The starting design is an antibody Fv seated against a lipocalin-like domain-containing protein from Tenacibaculum. Every structure and binding outcome here is a computer prediction, not a measurement.

Target: MKKKAIVIILLWLGCGSAFSQEISTQIIGKWKLKEVGMMGQKGSPLEVFGVAEAYQEYTKPNKFTGFLGEKVTGKFKIDKAANKIEIDVNNESTIFKIKTFTTKNMVLNLKTEEGVITLYYEKVTK

Starting Fv: VH: QVQLVQSGAEVKKPGASVKVSCKASGYTSSFILINWMRQAPGQGLEWMGWILVGNGITTYADKFQGRVTFTLDTSISTAYMELSRLRSDDTAVYYCARNPKHALIVIAYWGQGTLVTVSS VL: DVVMTQSPLSLPVTLGQPASISCRSSQSLLRFIARHFFHWYLQKPGQSPQLLIYLASKRASGVPDRFSGSGSGTDFTLKISRVEAEDVGVYYCMQFSFSQNTFGQGTKLEIK

Co-folded model of the target and the binder:
């Protein structure tokens, strides 16, 4: 009786790890910044940052490329259990909290001293 | 063109308050920061904080927290900075400035400045 | 707090010669997705500051192309390819953070 309950619990725990691997695969590619949310308002990359185009690009095995008027390169790590993406550029770490992730849309939160900046990305299709 | 016109020079005694106005075209946009800076005679620029036009959210530099208040009157396109408990080292030119339409994070358009003199 | 340190503080230049001003931040400006919330301003004698360069390298409207900005991380440079008499004034670097904005001390450019 008690041994069957333990097996059921372990099966539920095993299902959780499959989603972690899916994000690591699905994040690969280029993501165009569509909107920026901050201070209770939304705006385009042009309105907020003065740039017409902004993106993040994730390349296997762990290469990050960011563009916001200039290109930067670094490394990424994904912590699915904590819903985080860690970006390391020139030994400086930036942590994004994953708010939403689908095959086409990614919404990231960046915590600052003045509040949360929300970044709305759309995956670029070929 | 964006124009910021500030109120005239003021002479104050220590312990008083001063309220500087900044009238700007284009306060109809909600995604505008009005920044306030000051510059003591012969010194560099010092940021005091900002107010977001759309919702009135403010941020004050730590040095001025508790002494400065930013307000808006959107009906007349005017921002205000009030500095209380004035000291002689508050003698400075006070500037308002704002972002352009296409970059919230850029302080581009500056008022002409308002000299505030604090003396006994 | 982020400290912005300019060098030199006084810059005498002969007309028509190049000039270079350095600015260093005490922290990397890469902490946001916007790599360079970093700007240059010129305050001509008796005037309000005016924007010269925004986002480290972009010239503001109406700024002559003899002005250029560059840099990354903590180190930024303003260059003037050929100094003209109208370029006299104090140059300020500035970092923008939503909670804290910091100016450098200023560099006074003079014609010698």
């Amino acid at each position: 009786m008690k041994k069957k309950a333990i097996v059921i619990i372990l099966l539920w725990l095993g299902c959780g790890s499959a989603f972690s691997q899916e994000i690591s695969t699905q994040i690969i590619g280029k993501w165009k910044l569509k909107e920026v949310g901050m201070m209770g308002q939304k705006g385009s990359p042009l309105e907020v940052f003065g740039v017409a185009e902004a993106y993040q690009e994730y390349t296997k095995p762990n290469k990050f490329t960011g563009f916001l008027g200039e290109k930067v390169t670094g490394k990424f790590k994904i912590d699915k259990a904590a819903n985080k993406i860690e970006i390391d550029v020139n030994n400086e770490s930036t942590i994004f909290k994953i708010k939403t992730f689908t095959t086409k849309n990614m919404v990231l939160n960046l915590k600052t001293e003045e509040g949360v900046i929300t970044l709305y990305y759309e995956k670029v299709t070929k | 063109q964006v124009q910021l016109v500030q109120s005239g020079a003021e002479v104050k005694k220590p312990g008083a308050s001063v309220k500087v106005s900044c009238k700007a075209s284009g306060y109809t946009s909600s995604f505008i920061l009005i920044n306030w800076m000051r510059q003591a005679p012969g010194q560099g620029l010092e940021w005091m904080g900002w107010i977001l036009v759309g919702n009135g959210i403010t941020t004050y530099a730590d040095k001025f927290q508790g002494r400065v208040t930013f307000t808006l009157d959107t009906s007349i396109s005017t921002a205000y900075m009030e500095l209380s408990r004035l000291r002689s080292d508050d003698t400075a030119v006070y500037y308002c400035a704002r972002n352009p339409k296409h970059a919230l994070i850029v302080i581009a358009y500056w008022g002409q400045g308002t000299l505030v003199t604090v003396s006994s | 707090d982020v400290v912005m340190t300019q060098s030199p503080l006084s810059l005498p230049v002969t007309l028509g010669q190049p000039a270079s001003i350095s600015c260093r931040s005490s922290q990397s400006l890469l902490r946001f997705i916007a790599r360079h919330f970093f700007h240059w301003y010129l305050q001509k004698p008796g005037q309000s500051p005016q924007l010269l360069i925004y986002l480290a390298s972009k010239r503001a409207s109406g700024v002559p192309d003899r002005f250029s900005g560059s840099g990354s991380g903590t180190d930024f440079t303003l260059k003037i390819s050929r100094v003209e008499a109208e370029d006299v004034g104090v140059y300020y670097c500035m970092q923008f953070s939503f909670s804290q904005n910091t100016f450098g001390q200023g560099t006074k450019l003079e014609i010698k």

Numbering runs sequentially along each chain. Heavy-chain residues 103 to 105 in CDR-H3 pair backbone to backbone with target Glu47 and Val48, while CDR-H1 and CDR-H2 gather around target Met38, Met39 and Gln41. The light chain's CDR-L1 meets hydrophobic target residues, including Leu68, Phe96 and Leu110, and the acidic Glu70 and Glu92. Each step is compared with the parent, the best design so far.

Step 1 combines heavy-chain Phe31 to His and Ala103 to Glu. The phenylalanine rests against target Met38, Gln41, Glu47 and Val48, and the alanine's backbone bonds to that of Glu47. This pair within the binding region is predicted to disfavor binding. No reliable pose emerges, so the cause is uncertain: a carboxylate beside target Glu47 or a more polar ring could each be costly.

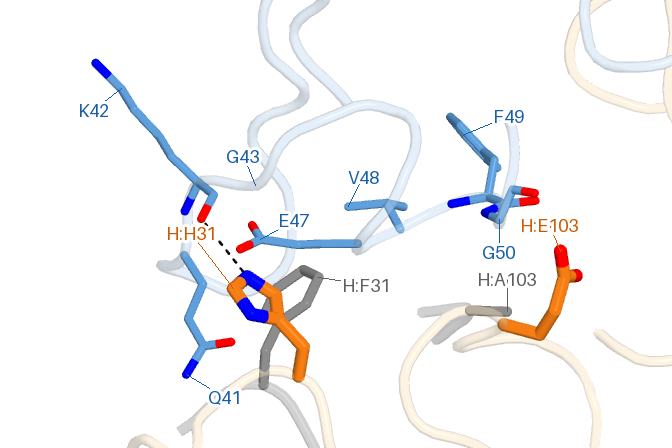
Heavy-chain Phe31 to His and Ala103 to Glu near target Gln41, Glu47 and Val48, with old side chains gray, new ones orange and target residues blue. These views use one predicted model apiece and draw its polar contacts as dashes; some don't hold up in repeat predictions, and the text doesn't count them.

Step 2 changes light-chain Ile33 to Trp and Phe98 to Ile. The first contacts target Phe96, the second Met38, Met39 and Ile117. Carrying both, the Fv forms a modelled interaction that about matches the parent's. Trp33 only grazes target Gln56 and Val72, while Ile98 keeps the old partners and adds Glu114. Gains and losses elsewhere may cancel, and the parent stays.

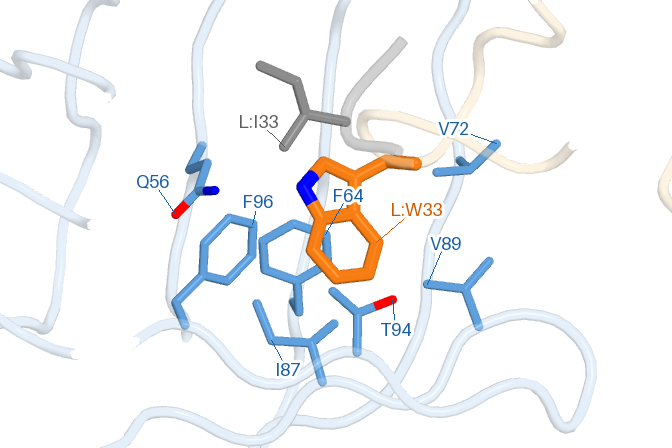
Light-chain Ile33 to Trp, with target Gln56, Val72 and Phe96.

Step 3 is light-chain Arg31 to Lys, where the arginine has no stable target partner. Next to the parent, this variant is expected to bind about equally well. The lysine finds no lasting partner either, which probably explains the result, and it is not kept.

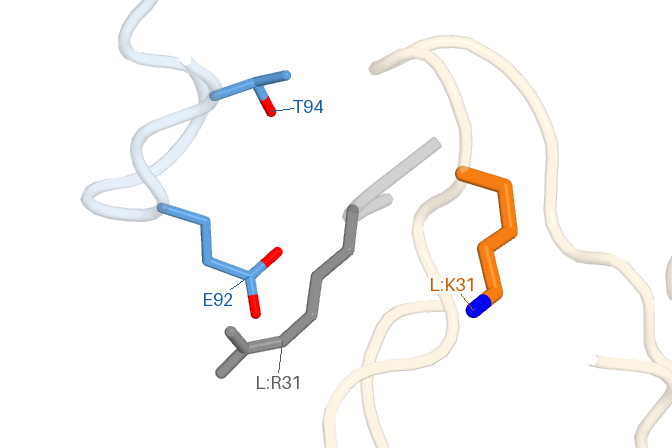
Light-chain Arg31 to Lys, with target Glu92 and Thr94.

Step 4 pairs light-chain Arg31 to Lys with heavy-chain Asn55 to Tyr. The asparagine hydrogen-bonds to the backbone of target Met39. Together the mutations weaken predicted binding, and the complex cannot be placed with confidence. Since the lysine alone is neutral, suspicion falls on trading a compact amide for a bulky ring.

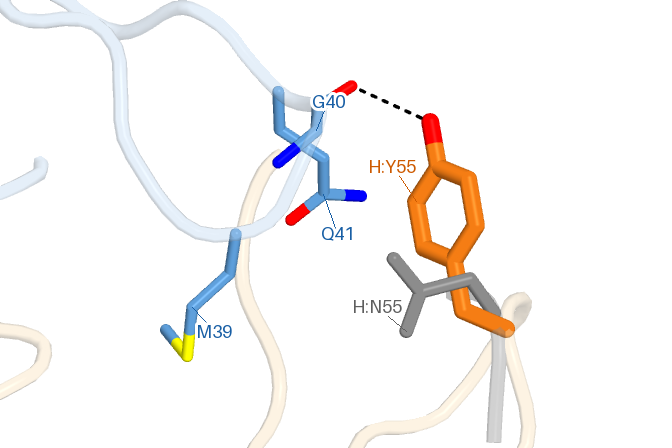
Heavy-chain Asn55 to Tyr, with target Met39, Gly40 and Gln41.

Step 5 takes light-chain Ser57 to Phe, at a position just brushing target Glu70. Computed binding stays roughly level. The ring lies against Glu70, but light-chain Arg35 loses its salt bridge to that residue, so one contact seems to replace another. The serine stays.

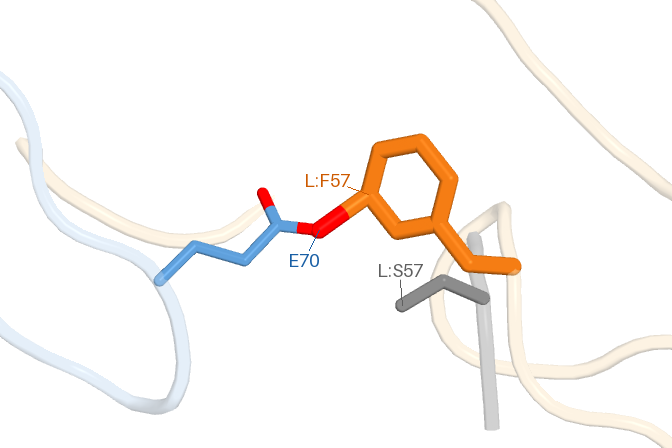
Light-chain Ser57 to Phe beside target Glu70.

Step 6 is heavy-chain Thr59 to His, where the threonine hardly reaches target Glu114. With this mutation, the Fv is predicted to attach with much the same firmness. The histidine both packs against Glu114 and hydrogen-bonds to it, perhaps only repaying the cost of displacing water. It is not carried forward.

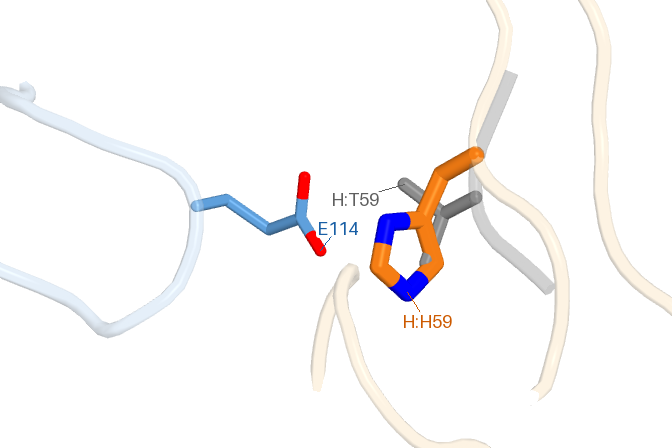
Heavy-chain Thr59 to His beside target Glu114.

Step 7 changes heavy-chain Asn55 to Val, replacing the amide that bonds to the target Met39 backbone. This mutation in CDR-H2 disfavors modelled binding and leaves no dependable pose. Valine's side chain cannot hydrogen-bond, and tyrosine's hydroxyl sits much farther out, so both results suggest a need for a short polar side chain.

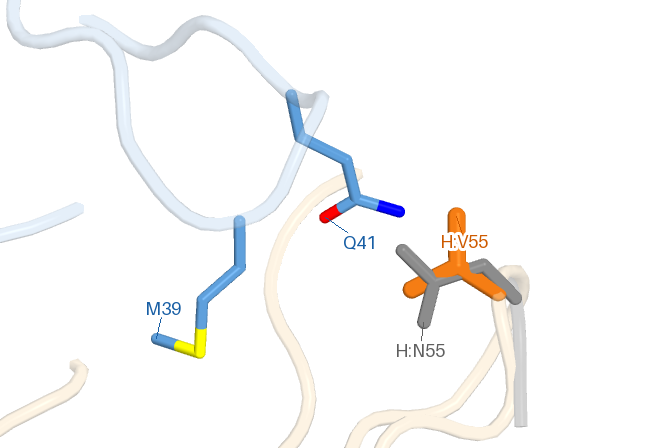
Heavy-chain Asn55 to Val, with target Met39 and Gln41.

Step 8 is heavy-chain Phe31 to Trp, enlarging the ring that sits on target Met38, Gln41, Glu47 and Val48. The predicted interaction is on a par with the parent's. Tryptophan additionally reaches target Lys42 and Gly43, but CDR-H3 loses backbone bonds to Glu47 and Val48. Wider packing apparently comes at the expense of backbone pairing, and the phenylalanine remains.

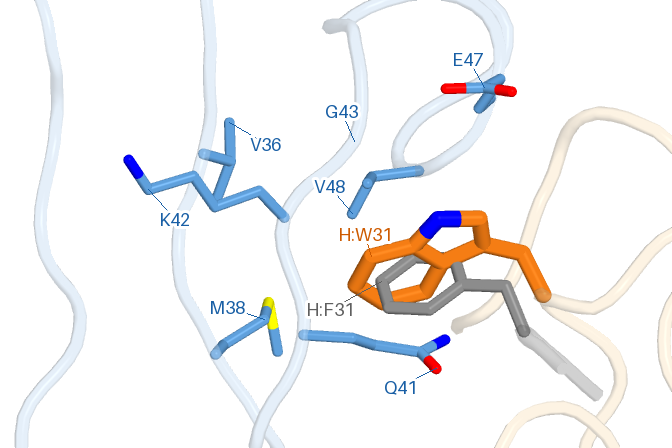
Heavy-chain Phe31 to Trp among target Met38, Gln41, Lys42, Gly43, Glu47 and Val48.

Step 9 takes heavy-chain Ala103 to Gly, at the backbone link to target Glu47. Compared with the parent, this variant is predicted to bind better, and it becomes the new parent. Glycine keeps that bond and adds one to the target Leu46 backbone, while light-chain Phe98 and Ser99 gain contacts with target Glu114. Removing the methyl group likely lets the loop fit more closely against the target helix.

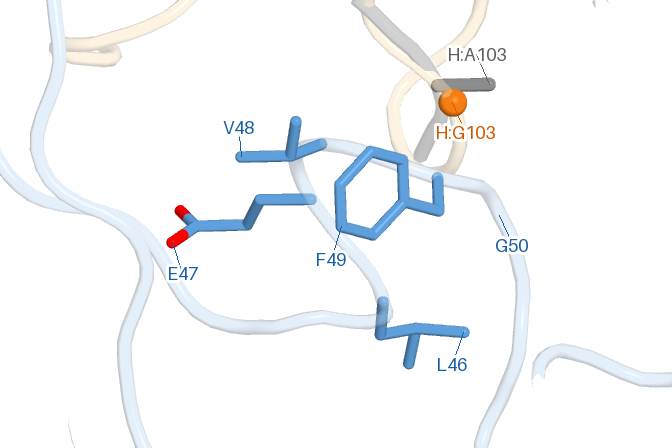
Heavy-chain Ala103 to Gly, with target Leu46, Glu47 and Val48.

Step 10 is light-chain Ile33 to Phe. In the current parent, the isoleucine touches target Phe64, Ile87, Thr94 and Phe96. The mutation has essentially no effect on computed binding and is left behind. The ring settles against target Leu33, Phe49, Leu68 and Leu119 instead, plausibly exchanging one hydrophobic patch for a comparable one.

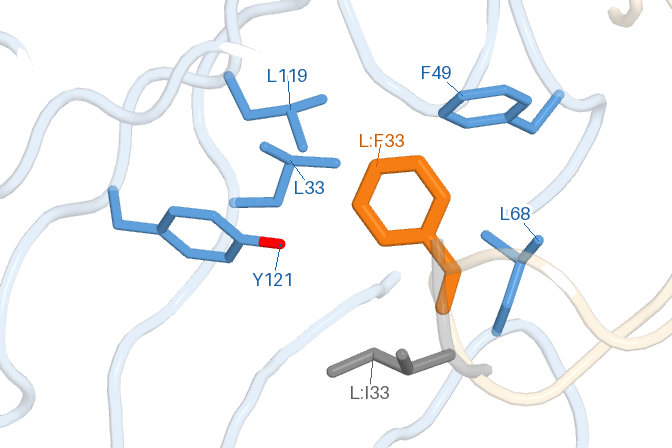
Light-chain Ile33 to Phe near target Leu33, Phe49, Leu68 and Leu119, with the parent overlaid on the new pose.

Step 11 combines heavy-chain His102 to Tyr and light-chain Ala34 to Ile. The histidine leans on target Leu46, the alanine on Phe67 and Leu68. Given these mutations, expected binding holds about steady. Tyr102 adds target Glu47, and Ile34 switches to Phe49. The extra bulk seems only to redistribute contacts, and neither mutation is kept.

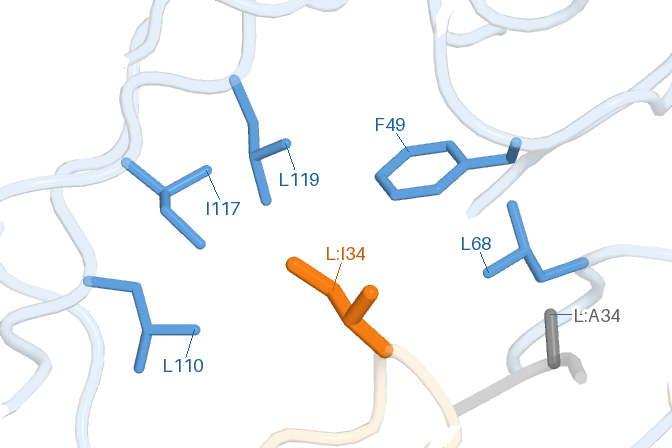
Light-chain Ala34 to Ile near target Phe49 and Leu68, with the parent overlaid on the new pose.

Step 12 combines light-chain Arg31 to Lys and Ala34 to Pro. The arginine still lacks a steady partner, and the alanine contacts target Phe67 and Leu68. Carrying both, the Fv is predicted to attach far more firmly, and it becomes the parent.

The pose shifts. Lys31 packs against target Glu92 and forms a salt bridge with it, while Pro34 merely skims Leu110. Heavy-chain Ser30 gains a hydrogen bond to target Glu47, though light-chain Phe32 leaves target Phe49 and Leu110. Proline may restrict CDR-L1 to a shape that presents the lysine, which was neutral alone in an earlier parent. Proline is never tested alone, however, so the credit belongs to the pair.

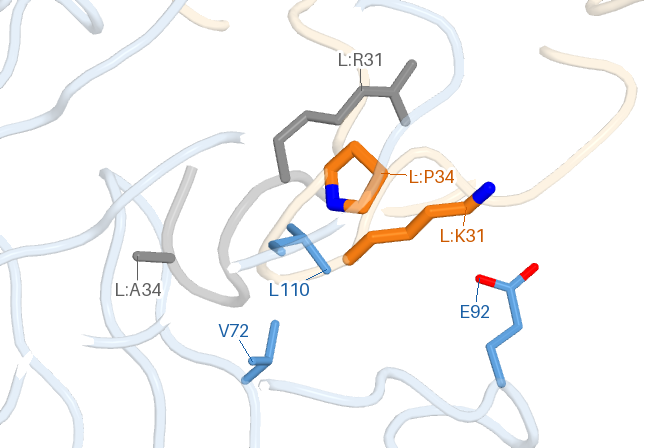
Light-chain Arg31 to Lys and Ala34 to Pro near target Val72, Glu92 and Leu110, with the step's parent overlaid on the new pose.

Step 13 makes heavy-chain Ile57 to Arg and light-chain His36 to Asn. The isoleucine rests on target Met39, and the histidine has no consistent contact. These mutations favor predicted binding, and both carry forward. Arg57 retains Met39 and hydrogen-bonds to the target Glu114 backbone, while Asn36 remains unengaged. Arginine's long stem and polar tip offer the likelier explanation, although an indirect effect of Asn36 is possible.

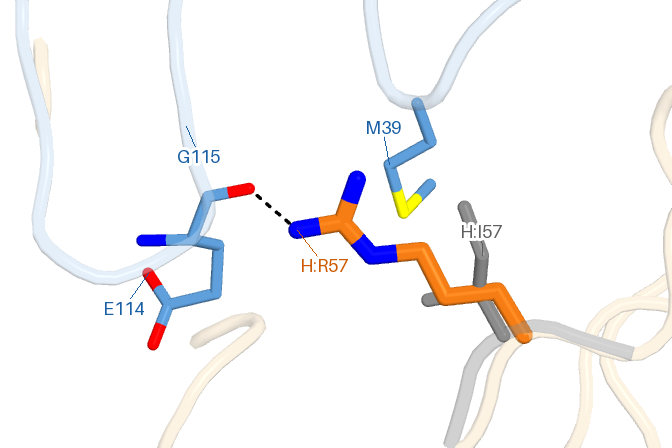
Heavy-chain Ile57 to Arg, with target Met39, Glu114 and Gly115.

Step 14 pairs heavy-chain Gly54 to Val with light-chain Leu30 to Ile. The glycine lightly touches target Gln41, while the leucine lies against Glu70 and Val72 and bonds through its backbone to Asn90. The modelled interaction is weaker than the parent's. Val54 now contacts target Gln41, which heavy-chain Leu52 loses. Ile30 moves to target Val89 and Glu92, and light-chain Phe32 and Ile33 come off target Leu68. Either beta-branched residue could be unsettling its loop.

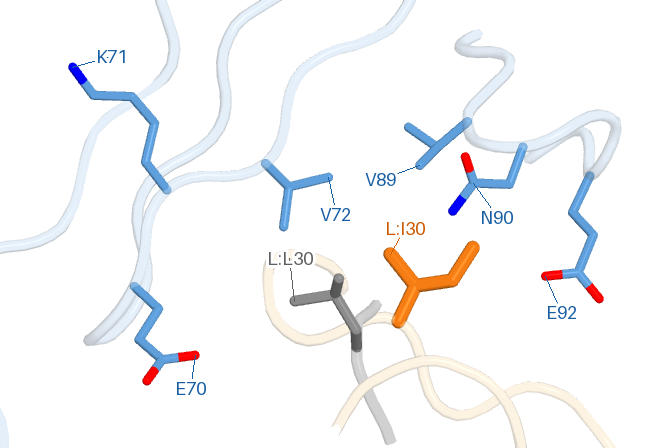
Light-chain Leu30 to Ile among target Glu70, Val72, Val89, Asn90 and Glu92.

Step 15 combines heavy-chain Ser30 to Arg and light-chain Arg35 to Thr. The serine's backbone bonds to target Gln41, while Arg35 packs against target Leu68, bonds to its backbone and forms a salt bridge with Glu70. Next to the parent, this variant is predicted to bind far worse. Arg30 pairs with target Glu47, but Thr35 only grazes Leu110 and Thr112, and light-chain Leu30 and Phe32 lose contacts. Losing the Arg35 anchor is the probable cause, though neither mutation is isolated.

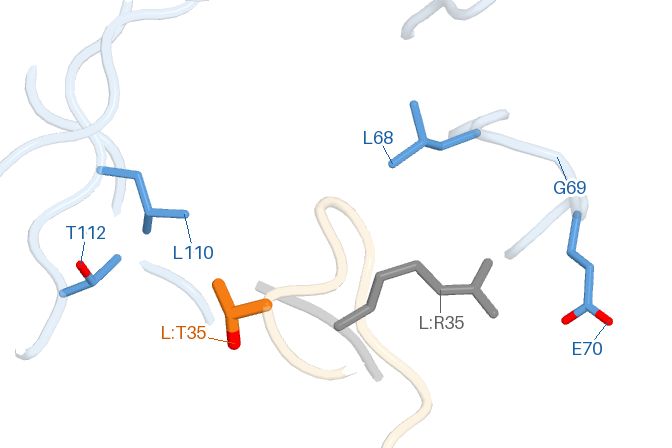
Light-chain Arg35 to Thr, with target Leu68, Glu70, Leu110 and Thr112.

The best design overall comes from step 13, with a confident modelled interface and far better predicted binding than the start. It carries heavy-chain Ile57 to Arg and Ala103 to Gly, plus light-chain Arg31 to Lys, Ala34 to Pro and His36 to Asn.

Final Fv: VH: QVQLVQSGAEVKKPGASVKVSCKASGYTSSFILINWMRQAPGQGLEWMGWILVGNGRTTYADKFQGRVTFTLDTSISTAYMELSRLRSDDTAVYYCARNPKHGLIVIAYWGQGTLVTVSS VL: DVVMTQSPLSLPVTLGQPASISCRSSQSLLKFIPRNFFHWYLQKPGQSPQLLIYLASKRASGVPDRFSGSGSGTDFTLKISRVEAEDVGVYYCMQFSFSQNTFGQGTKLEIK

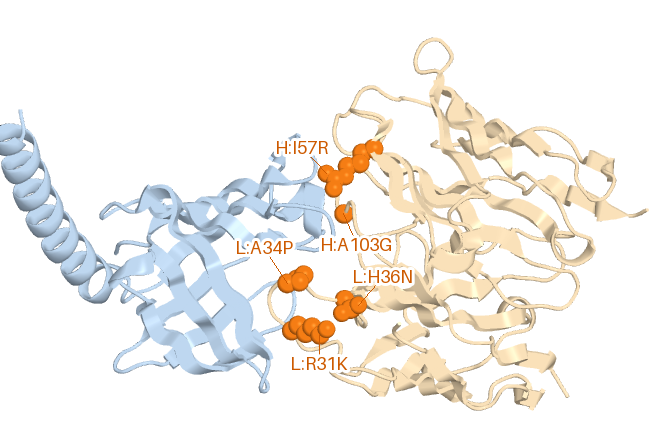
The final complex, with the target pale blue, the Fv pale orange and side chains that differ from the start as orange spheres.

On the heavy chain, the predictions favor a CDR-H3 backbone paired with target Leu46 to Val48, with glycine at position 103. Around target Met38, Met39 and Gln41, they favor an aromatic ring at heavy-chain 31 and the short amide of Asn55, alongside packing from Trp50 and Leu52. Heavy-chain Arg57, tested only with light-chain Asn36, suits the span from target Met39 to Glu114.

On the light chain, they favor Lys31 and Pro34 together, with the lysine near target Glu92. Hydrophobic Phe32 and Ile33 cover the surface around target Leu68, and Arg35 supplies length and charge for target Glu70. The predictions argue against valine or tyrosine at heavy-chain 55. From paired mutations only, they also caution against heavy-chain His31 with Glu103, heavy-chain Val54 with light-chain Ile30, and shortening light-chain Arg35. Simply installing larger rings brings no predicted gain, and it can cost existing hydrogen bonds or salt bridges.